Scientist: What surface does our antibody Fv cover on this DUF6894 domain-containing protein from Methylobacterium?

The target sequence is MSRYFFDVDDDGVVQDDQGVELINLHLARNYAVRVAQDCASRHLSEGRNRSVAVSVRDPAGRRILKISLTCVIEDGASAHPLPR

The starting Fv is VH: EVHLQQSGPELVKPGASVKMSCKTSGYTELYFIFHWMKQSHGKSLEWIGGILELIEQPTYNQKFKVRATLTVGRSSSTAYMDLRSLTSEDSAVYYCVREPLLSPKRLLVWGAGTTVTVSS VL: DIVLTQSPGSLTVSLGQRATISCRASESLNVRGGSFLHWYQQKPGQSPKLLIYRASNLNFGIPARFNGSGSGTDFALTINPVEADDVATYFCQQDKFTPWTFGGGTKLEIK

Structure prediction before any mutation:
């Protein structure tokens, strides 16, 4: 068991100051991925280029992993590969 | 406003099982844990366990792990607790509690409780 | 499991007086940004009501006459002045470690 802190950057950063006690890092990663997927899914329905990041911190405050998802919509009128 | 609606009272015989439910509505937070608490008459509370709703991952108090099963119905926003092999010592009020996660304000919401009475 | 020892088990005070309830934890409850010790009020037939979270933060809608203090292993809930509506049982609770644990409770009465 360890306490993991999940900071979500989805059009603004929400820092987690309480954390969640989880059995291991594997579950913390799985949860972070699912949160990132859920946030990104909402943005896809809006048709906008968006980035979502979920950072997992340990009790010492060190970031131990970061999940980033970027959705880029490119159409035939514009050849730009990424949003500015 | 967040509401937790717990299933009605249960009157059962020793050795039986009960499955309680806790339906949440009116919430704006997308991520949360459902917790379950036991309170015998005139006593303090005991934490039975919690379930991380998004990934359906339970964590149990070792005292209850053998006899309790926590699940969620994500499409119905309902948490369930199945408690097996009941004895008179299991007569209590069982509360569900919703803990929001990943939000600036983490206010716990308590259900009104489900009363379980085990009698012969 | 973390043991929370509350004292006293019961407390009788006059209206307008000060009531102090202590809670001692068997291990430190400090985490980044505070202590994971909370105070609840419970009246008969009702679910517990959160008064103070993270040792000293007043919950929404709770009167300022409720005050939480302490850190590490030693915590206190102070009610000043005590009013008739405060007749209840009070519990401390920690959520730093699983299982979550509760103090044994303190019953407050008005004489």
């Amino acid at each position: 068991m360890s306490r993991y802190f999940f900071d979500v950057d989805d059009d603004g950063v929400v820092q987690d100051d309480q954390g969640v006690e989880l059995i291991n890092l594997h579950l913390a990663r799985n949860y972070a991925v699912r949160v990132a997927q859920d946030c990104a899914s909402r943005h896809l329905s809006e048709g906008r280029n968006r980035s979502v990041a979920v950072s997992v911190r340990d009790p010492a405050g060190r970031r131990i992993l970061k999940i980033s998802l970027t959705c880029v919509i490119e159409d035939g009128a514009s050849a730009h590969p990424l949003p500015r | 406003e967040v509401h937790l609606q717990q299933s009605g009272p249960e009157l059962v015989k020793p050795g039986a099982s009960v499955k309680m439910s806790c339906k949440t509505s009116g919430y704006t937070e997308l991520y949360f844990i459902f917790h379950w608490m036991k309170q015998s008459h005139g006593k303090s509370l005991e934490w039975i366990g919690g379930i991380l709703e998004l990934i359906e991952q339970p964590t149990y108090n070792q005292k209850f792990k053998v006899r309790a099963t926590l699940t969620v119905g994500r499409s119905s926003s309902t948490a369930y607790m199945d408690l097996r092999s009941l004895t008179s010592e299991d007569s209590a009020v069982y509360y569900c509690v919703r803990e929001p996660l990943l939000s600036p304000k983490r206010l716990l919401v308590w259900g009104a409780g489900t009363t379980v009475t085990v009698s012969s | 499991d973390i043991v929370l020892t509350q004292s006293p088990g019961s407390l009788t005070v006059s209206l307008g007086q000060r009531a102090t309830i202590s809670c001692r934890a068997s291990e430190s409850l400090n985490v980044r940004g505070g202590s994971f010790l909370h105070w609840y009020q419970q009246k008969p037939g009702q679910s517990p009501k959160l008064l103070i979270y993270r040792a000293s933060n007043l919950n929404f809608g709770i009167p300022a006459r409720f005050n939480g203090s302490g850190s590490g292993t030693d915590f206190a809930l102070t009610i000043n002045p005590v009013e008739a509506d405060d007749v209840a049982t009070y519990f401390c609770q920690q959520d730093k470690f699983t299982p979550w644990t509760f103090g044994g409770g303190t019953k407050l009465e008005i004489k």

Colleague: It covers one face of a helix and the neighboring strands and loops, where hydrophobic side chains lie among charged ones. All structures and binding effects here are computed, and none has been checked experimentally. Numbering is sequential along each chain: H: marks the heavy chain, L: the light, and target residues have no prefix. Each design is compared with the template, the best so far.

Scientist: What happens with H:Y31->H, H:L52->F and L:T98->S?

Colleague: Predicted affinity decreases. In CDR-H1, histidine keeps tyrosine's hydrogen bond to D38, and in CDR-H2, phenylalanine adds packing on V20 and L22. But the CDR-L3 serine loses threonine's hydrogen bonds to E21, and H:L54 loses its backbone bond to R34, which may outweigh the extra packing.

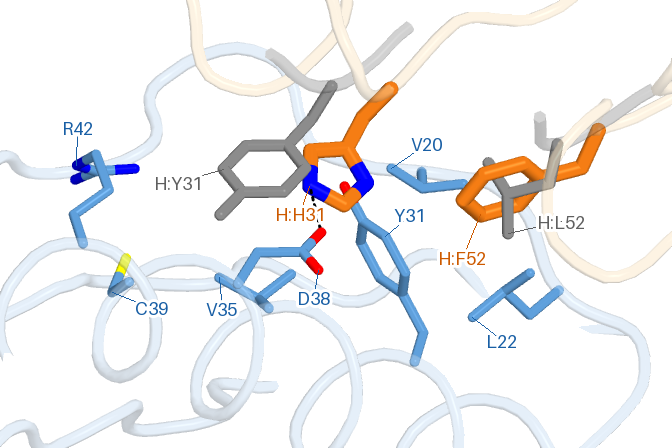
H:Y31->H and H:L52->F near V20, L22, Y31 and D38, with old side chains gray, new ones orange and target residues blue. The close-ups each come from a single predicted structure, whose polar contacts are dashed; the text follows the consensus of the predictions, so the two can differ.

Scientist: And H:I55->Q, H:R106->Q and L:F36->Y?

Colleague: A large predicted loss, with no reliable pose. In the template, H:I55 packs on Y31 and R34, H:R106 in CDR-H3 pairs with D16, and L:F36 in CDR-L1 lies against R3 and Q18. Any of these could be disturbed.

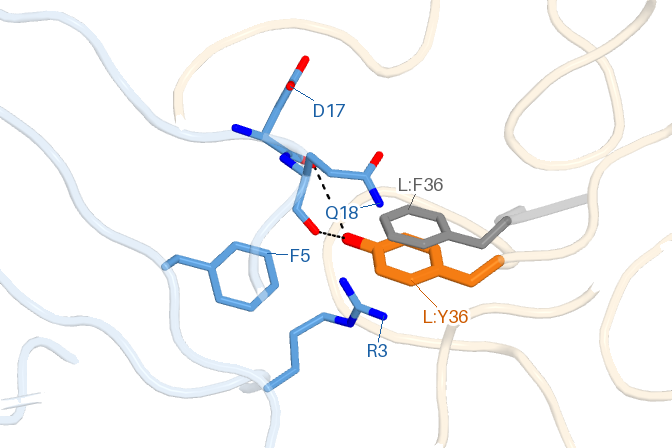
L:F36->Y with R3, F5, D17 and Q18.

Scientist: What about H:L102->Y, L:R32->Q and L:F36->R?

Colleague: Predicted affinity is far lower, and the binder's placement is uncertain. Tyrosine may fit poorly where the CDR-H3 leucine meets F6 and V35. Glutamine removes a positive charge near R57, but the new arginine could put one beside R3.

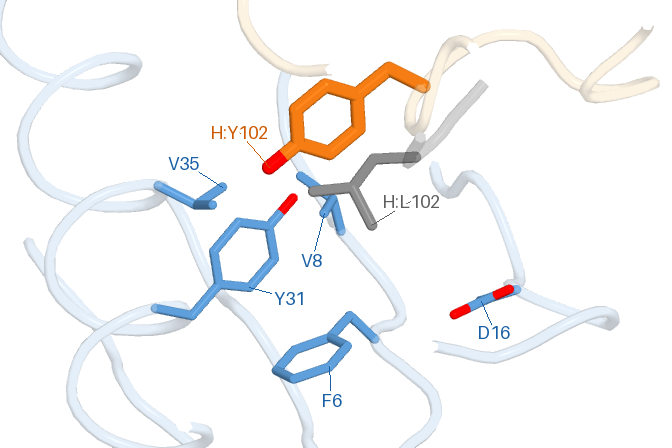
H:L102->Y with F6, V8, Y31 and V35.

Scientist: Suppose we combine H:Y31->H, H:L101->W and H:L102->D?

Colleague: That scores far below the template, without a trustworthy pose. The two leucines cover V20, F6 and V35, so a bulky ring and a carboxylate may be hard to bury there.

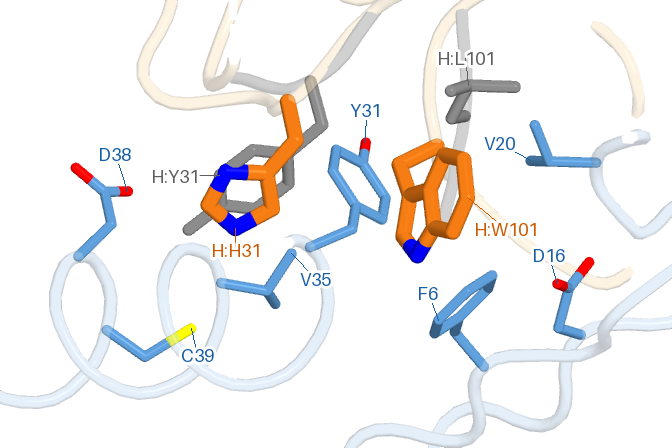
H:Y31->H and H:L101->W near F6, V20, V35 and D38.

Scientist: How do H:I33->M, H:L54->G and L:F97->M fare?

Colleague: Predicted affinity is lower. Both methionines stay marginal, like the residues they replace. Glycine gives up leucine's packing on Y31, R34 and V35 and its backbone bond to R34, which a new salt bridge from H:E53 to R34 apparently cannot offset.

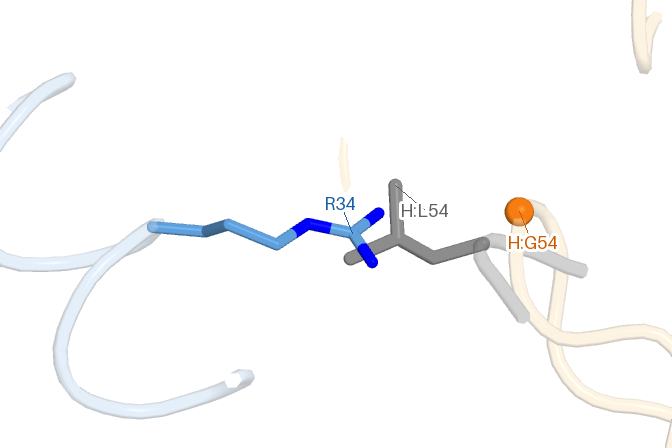
H:L54->G beside R34, with the old binder laid onto the new pose.

Scientist: In the light chain, what about L:R32->E, L:F36->L and L:F97->W?

Colleague: The result is a predicted loss. Glutamate turns a likely repulsion with R57 into a salt bridge, leucine still meets R3 and Q18, and tryptophan packs on S2 and E21. H:R106 loses its bond to G19 and L:T98 leaves M1, but the contacts don't clearly explain the outcome.

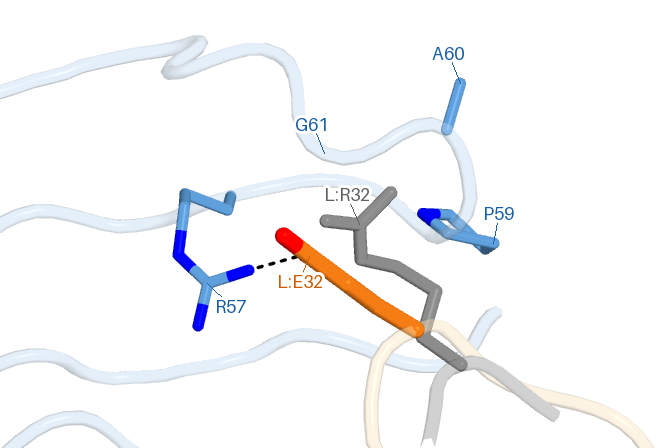
L:R32->E with R57, P59, A60 and G61.

Scientist: And H:L52->V, H:L54->D and L:F97->Y?

Colleague: Predicted affinity decreases sharply, and no dependable pose emerges. Both leucines rest on Y31 in the template. Shortening one and charging the other may spoil that hydrophobic contact, even with R34 nearby to pair with aspartate.

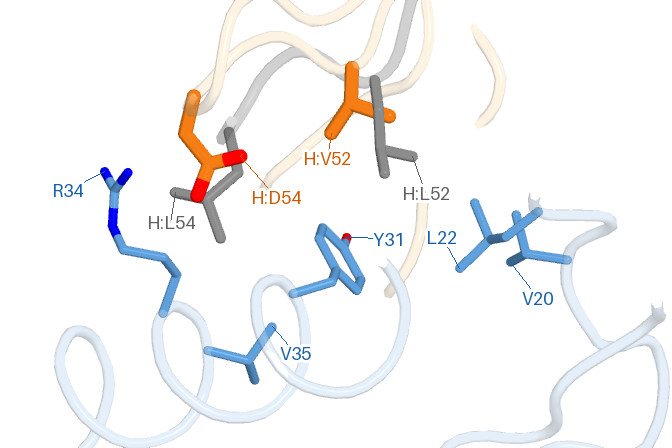
H:L54->D and H:L52->V near Y31, R34 and V35, with the variant laid onto the earlier design's pose.

Scientist: What do H:R106->L, L:F36->I and L:K96->V do?

Colleague: The design scores below the template. Leucine loses arginine's bonds to D16 and G19 and only grazes Q18, while isoleucine keeps Q18 but loses R3. The CDR-L3 valine retains the bond to R3, which needs only its backbone.

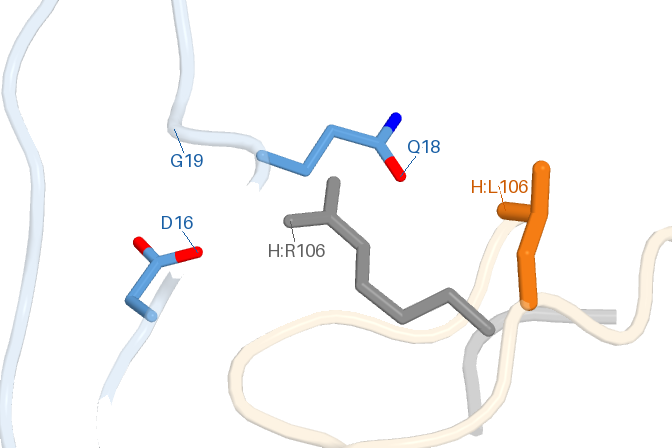
H:R106->L with D16, Q18 and G19.

Scientist: What if H:R106->L comes with H:L102->Q and L:F97->H?

Colleague: Predicted affinity is essentially unchanged, so the template stays. Glutamine trades F6 and V35 for V8, leucine packs on Q18, and histidine hydrogen-bonds to E21. The D16 salt bridge is again absent, so it seems dispensable, perhaps offset by new packing elsewhere on C39, V20 and Y31.

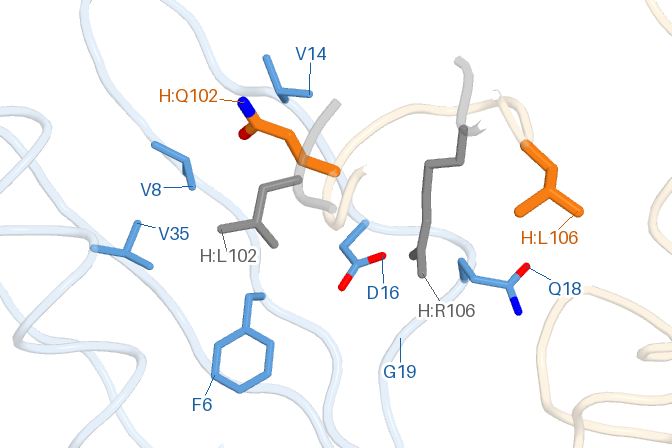
H:L102->Q and H:R106->L near F6, V8, D16 and Q18.

Scientist: How about H:F32->V, H:L101->V and L:K96->R?

Colleague: Predicted affinity increases, and this becomes the template. H:V32, like the phenylalanine, makes no lasting target contact, H:V101 stays on V20, and H:L102 adds packing on Y31. Yet L:R96 sits near the like-charged R3, and H:R106 loses its bonds to D16 and G19. The contacts leave the gain largely unexplained.

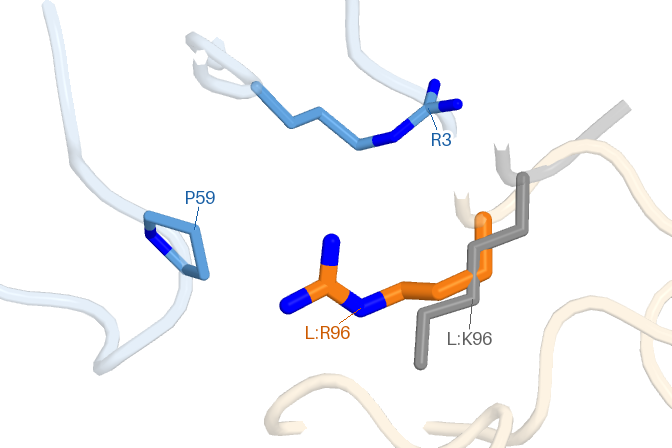
L:K96->R with R3 and P59.

Scientist: On that template, what about H:L54->Y, H:L102->I and H:S103->T?

Colleague: Predicted affinity is much lower. Isoleucine keeps leucine's partners, and threonine, like serine, merely brushes the loop around D16. Tyrosine loses V35, and H:L30 loses R42, modest changes that hardly account for so large a drop.

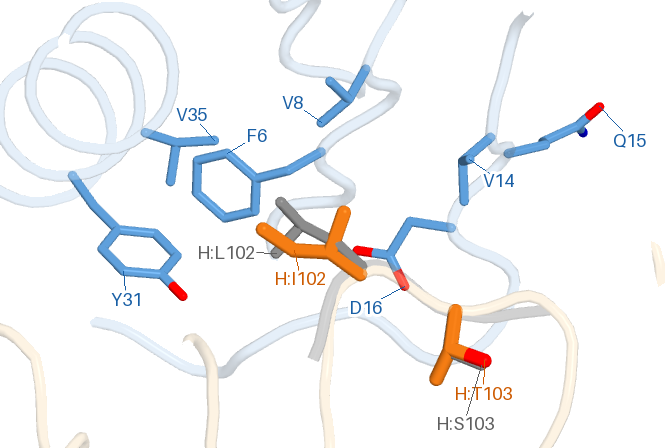
H:L102->I and H:S103->T near F6, V8, D16 and V35.

Scientist: And H:I33->V, H:L102->Y and L:R96->G?

Colleague: It scores well below the template. The shorter CDR-H1 valine no longer holds V20, and tyrosine exchanges Y31 and V35 for V14 and D16. Glycine removes the charge near R3 but offers little contact. Thinner hydrophobic coverage may contribute.

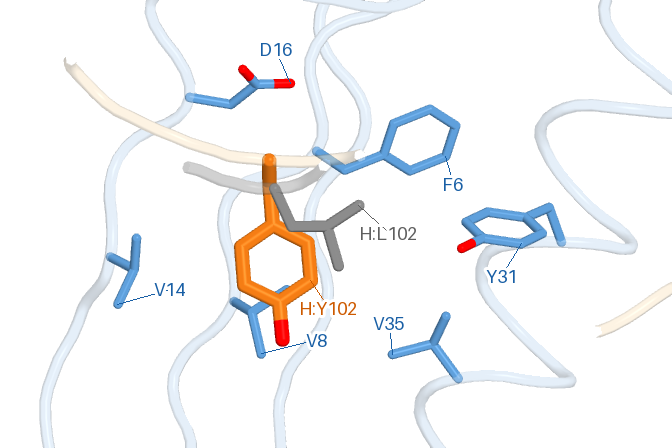
H:L102->Y with F6, V8, V14, D16, Y31 and V35.

Scientist: What comes of H:Y31->E, H:I33->F and H:I55->V?

Colleague: A steep predicted loss, with the pose unresolved. The template's H:Y31 packs on V35 and C39 and hydrogen-bonds to D38 and R42, and glutamate there could repel D38. The other replacements alter side chains that rest on V20 and the helix.

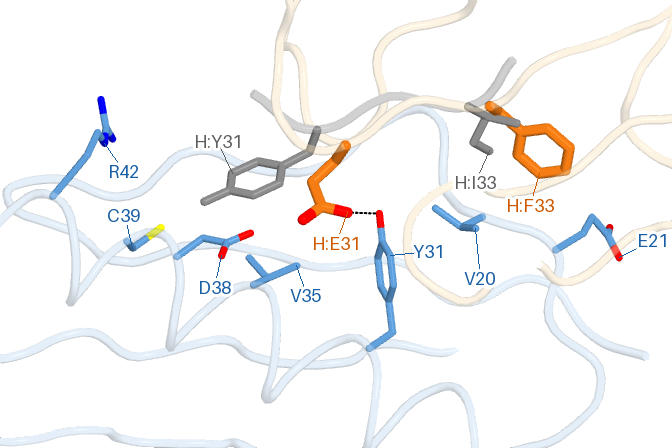
H:Y31->E and H:I33->F near V20, V35, D38 and R42.

Scientist: What about H:L30->V, H:Y31->P and L:D95->E?

Colleague: Predicted affinity decreases greatly. Valine loses leucine's contact with R42, and proline scarcely reaches the helix that tyrosine gripped. New salt bridges, from L:E95 to R3 and from H:E29 to R42, seem unable to compensate.

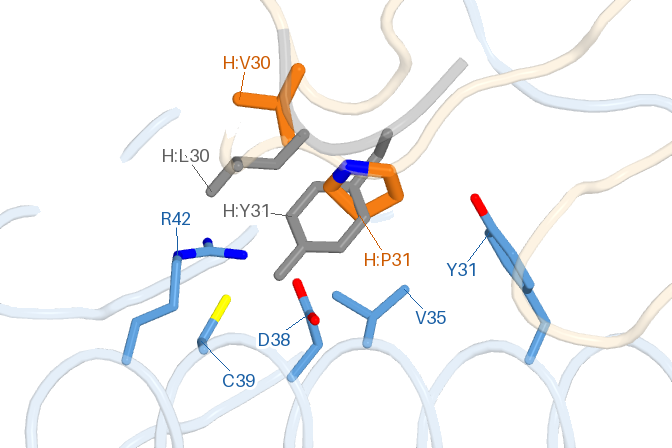
H:Y31->P and H:L30->V near V35, D38, C39 and R42.

Scientist: And H:Y31->F, H:L54->V and L:F97->Y?

Colleague: Predicted affinity is lower. Phenylalanine preserves the packing but lacks the hydroxyl that bonds to D38 and R42. Valine loses V35, and L:Y97 remains peripheral. Either heavy-chain replacement could be responsible.

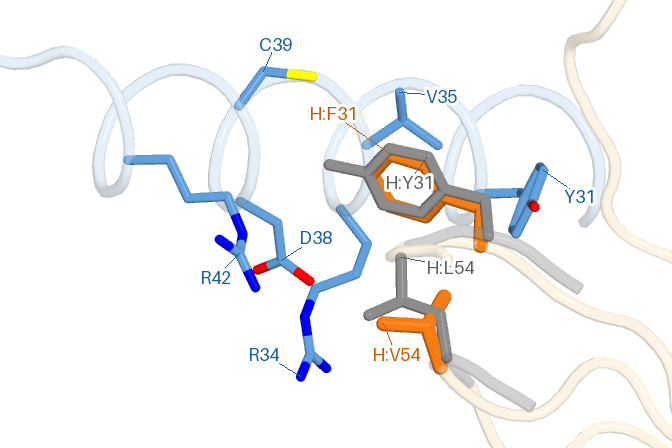
H:Y31->F and H:L54->V near R34, V35, D38 and R42.

Scientist: How do H:L102->P, H:R106->Y and L:F97->R turn out?

Colleague: A predicted gain, and all three carry forward. Proline keeps V8 and trades F6, Y31 and V35 for V14 and D16, while H:V101 takes over F6. H:S103 gains backbone hydrogen bonds with D16 and D17, possibly because proline constrains the loop. Tyrosine packs on Q18, which arginine only skimmed, and L:R97 stays at the edge of E21. No single replacement can be credited.

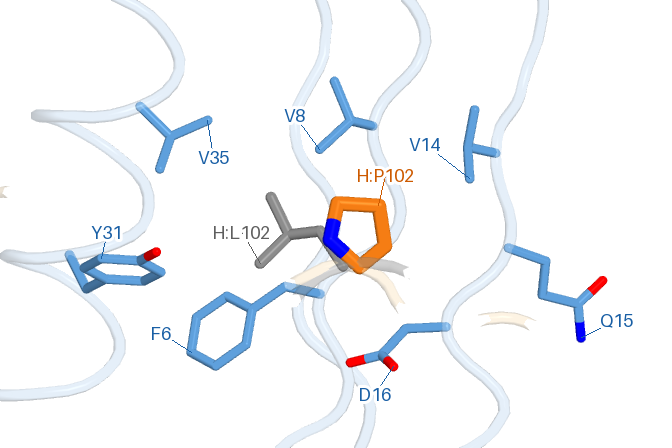
H:L102->P with F6, V8, V14, D16, Y31 and V35.

Scientist: Which design is best overall?

Colleague: That one, with a confidently modeled interface and predicted affinity far higher than at the start. It carries H:F32->V, H:L101->V, H:L102->P, H:R106->Y, L:K96->R and L:F97->R.

Its sequence is VH: EVHLQQSGPELVKPGASVKMSCKTSGYTELYVIFHWMKQSHGKSLEWIGGILELIEQPTYNQKFKVRATLTVGRSSSTAYMDLRSLTSEDSAVYYCVREPVPSPKYLLVWGAGTTVTVSS VL: DIVLTQSPGSLTVSLGQRATISCRASESLNVRGGSFLHWYQQKPGQSPKLLIYRASNLNFGIPARFNGSGSGTDFALTINPVEADDVATYFCQQDRRTPWTFGGGTKLEIK

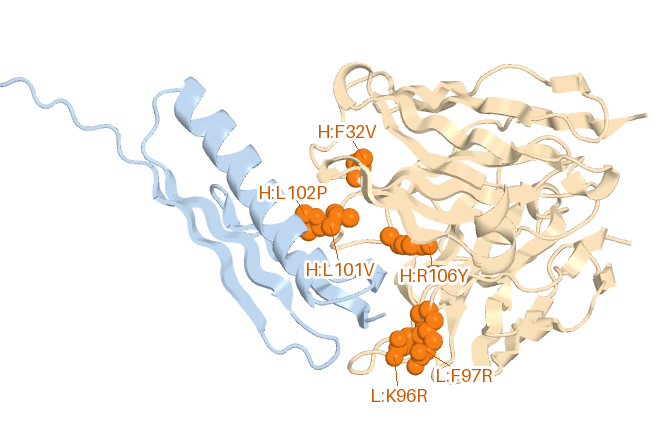
The whole final complex, with the target pale blue, the binder pale orange and side chains that differ from the start as orange spheres.

Scientist: So what does this target want from a binder?

Colleague: Replacements came in groups, so individual preferences are inferences. On the helix, the predictions favor H:Y31, with a ring for V35 and C39 and a hydroxyl for D38, and aliphatic side chains at H:L52, H:L54 and H:I55 around Y31. Beside the helix, they favor compact nonpolar residues: H:I33 and H:V101 over V20, and H:P102 against V8 and V14, with the H:S103 backbone bonding to the D16 loop. H:Y106 and L:F36 lay aromatic rings on Q18, L:D95 pairs with R3, and L:T98 hydrogen-bonds to E21.

The predictions argue against replacing H:Y31, H:L54 or L:F36, since every design that does so scores below its template. They also discourage tyrosine or aspartate in place of H:P102, and giving up hydrophobic packing for an extra salt bridge.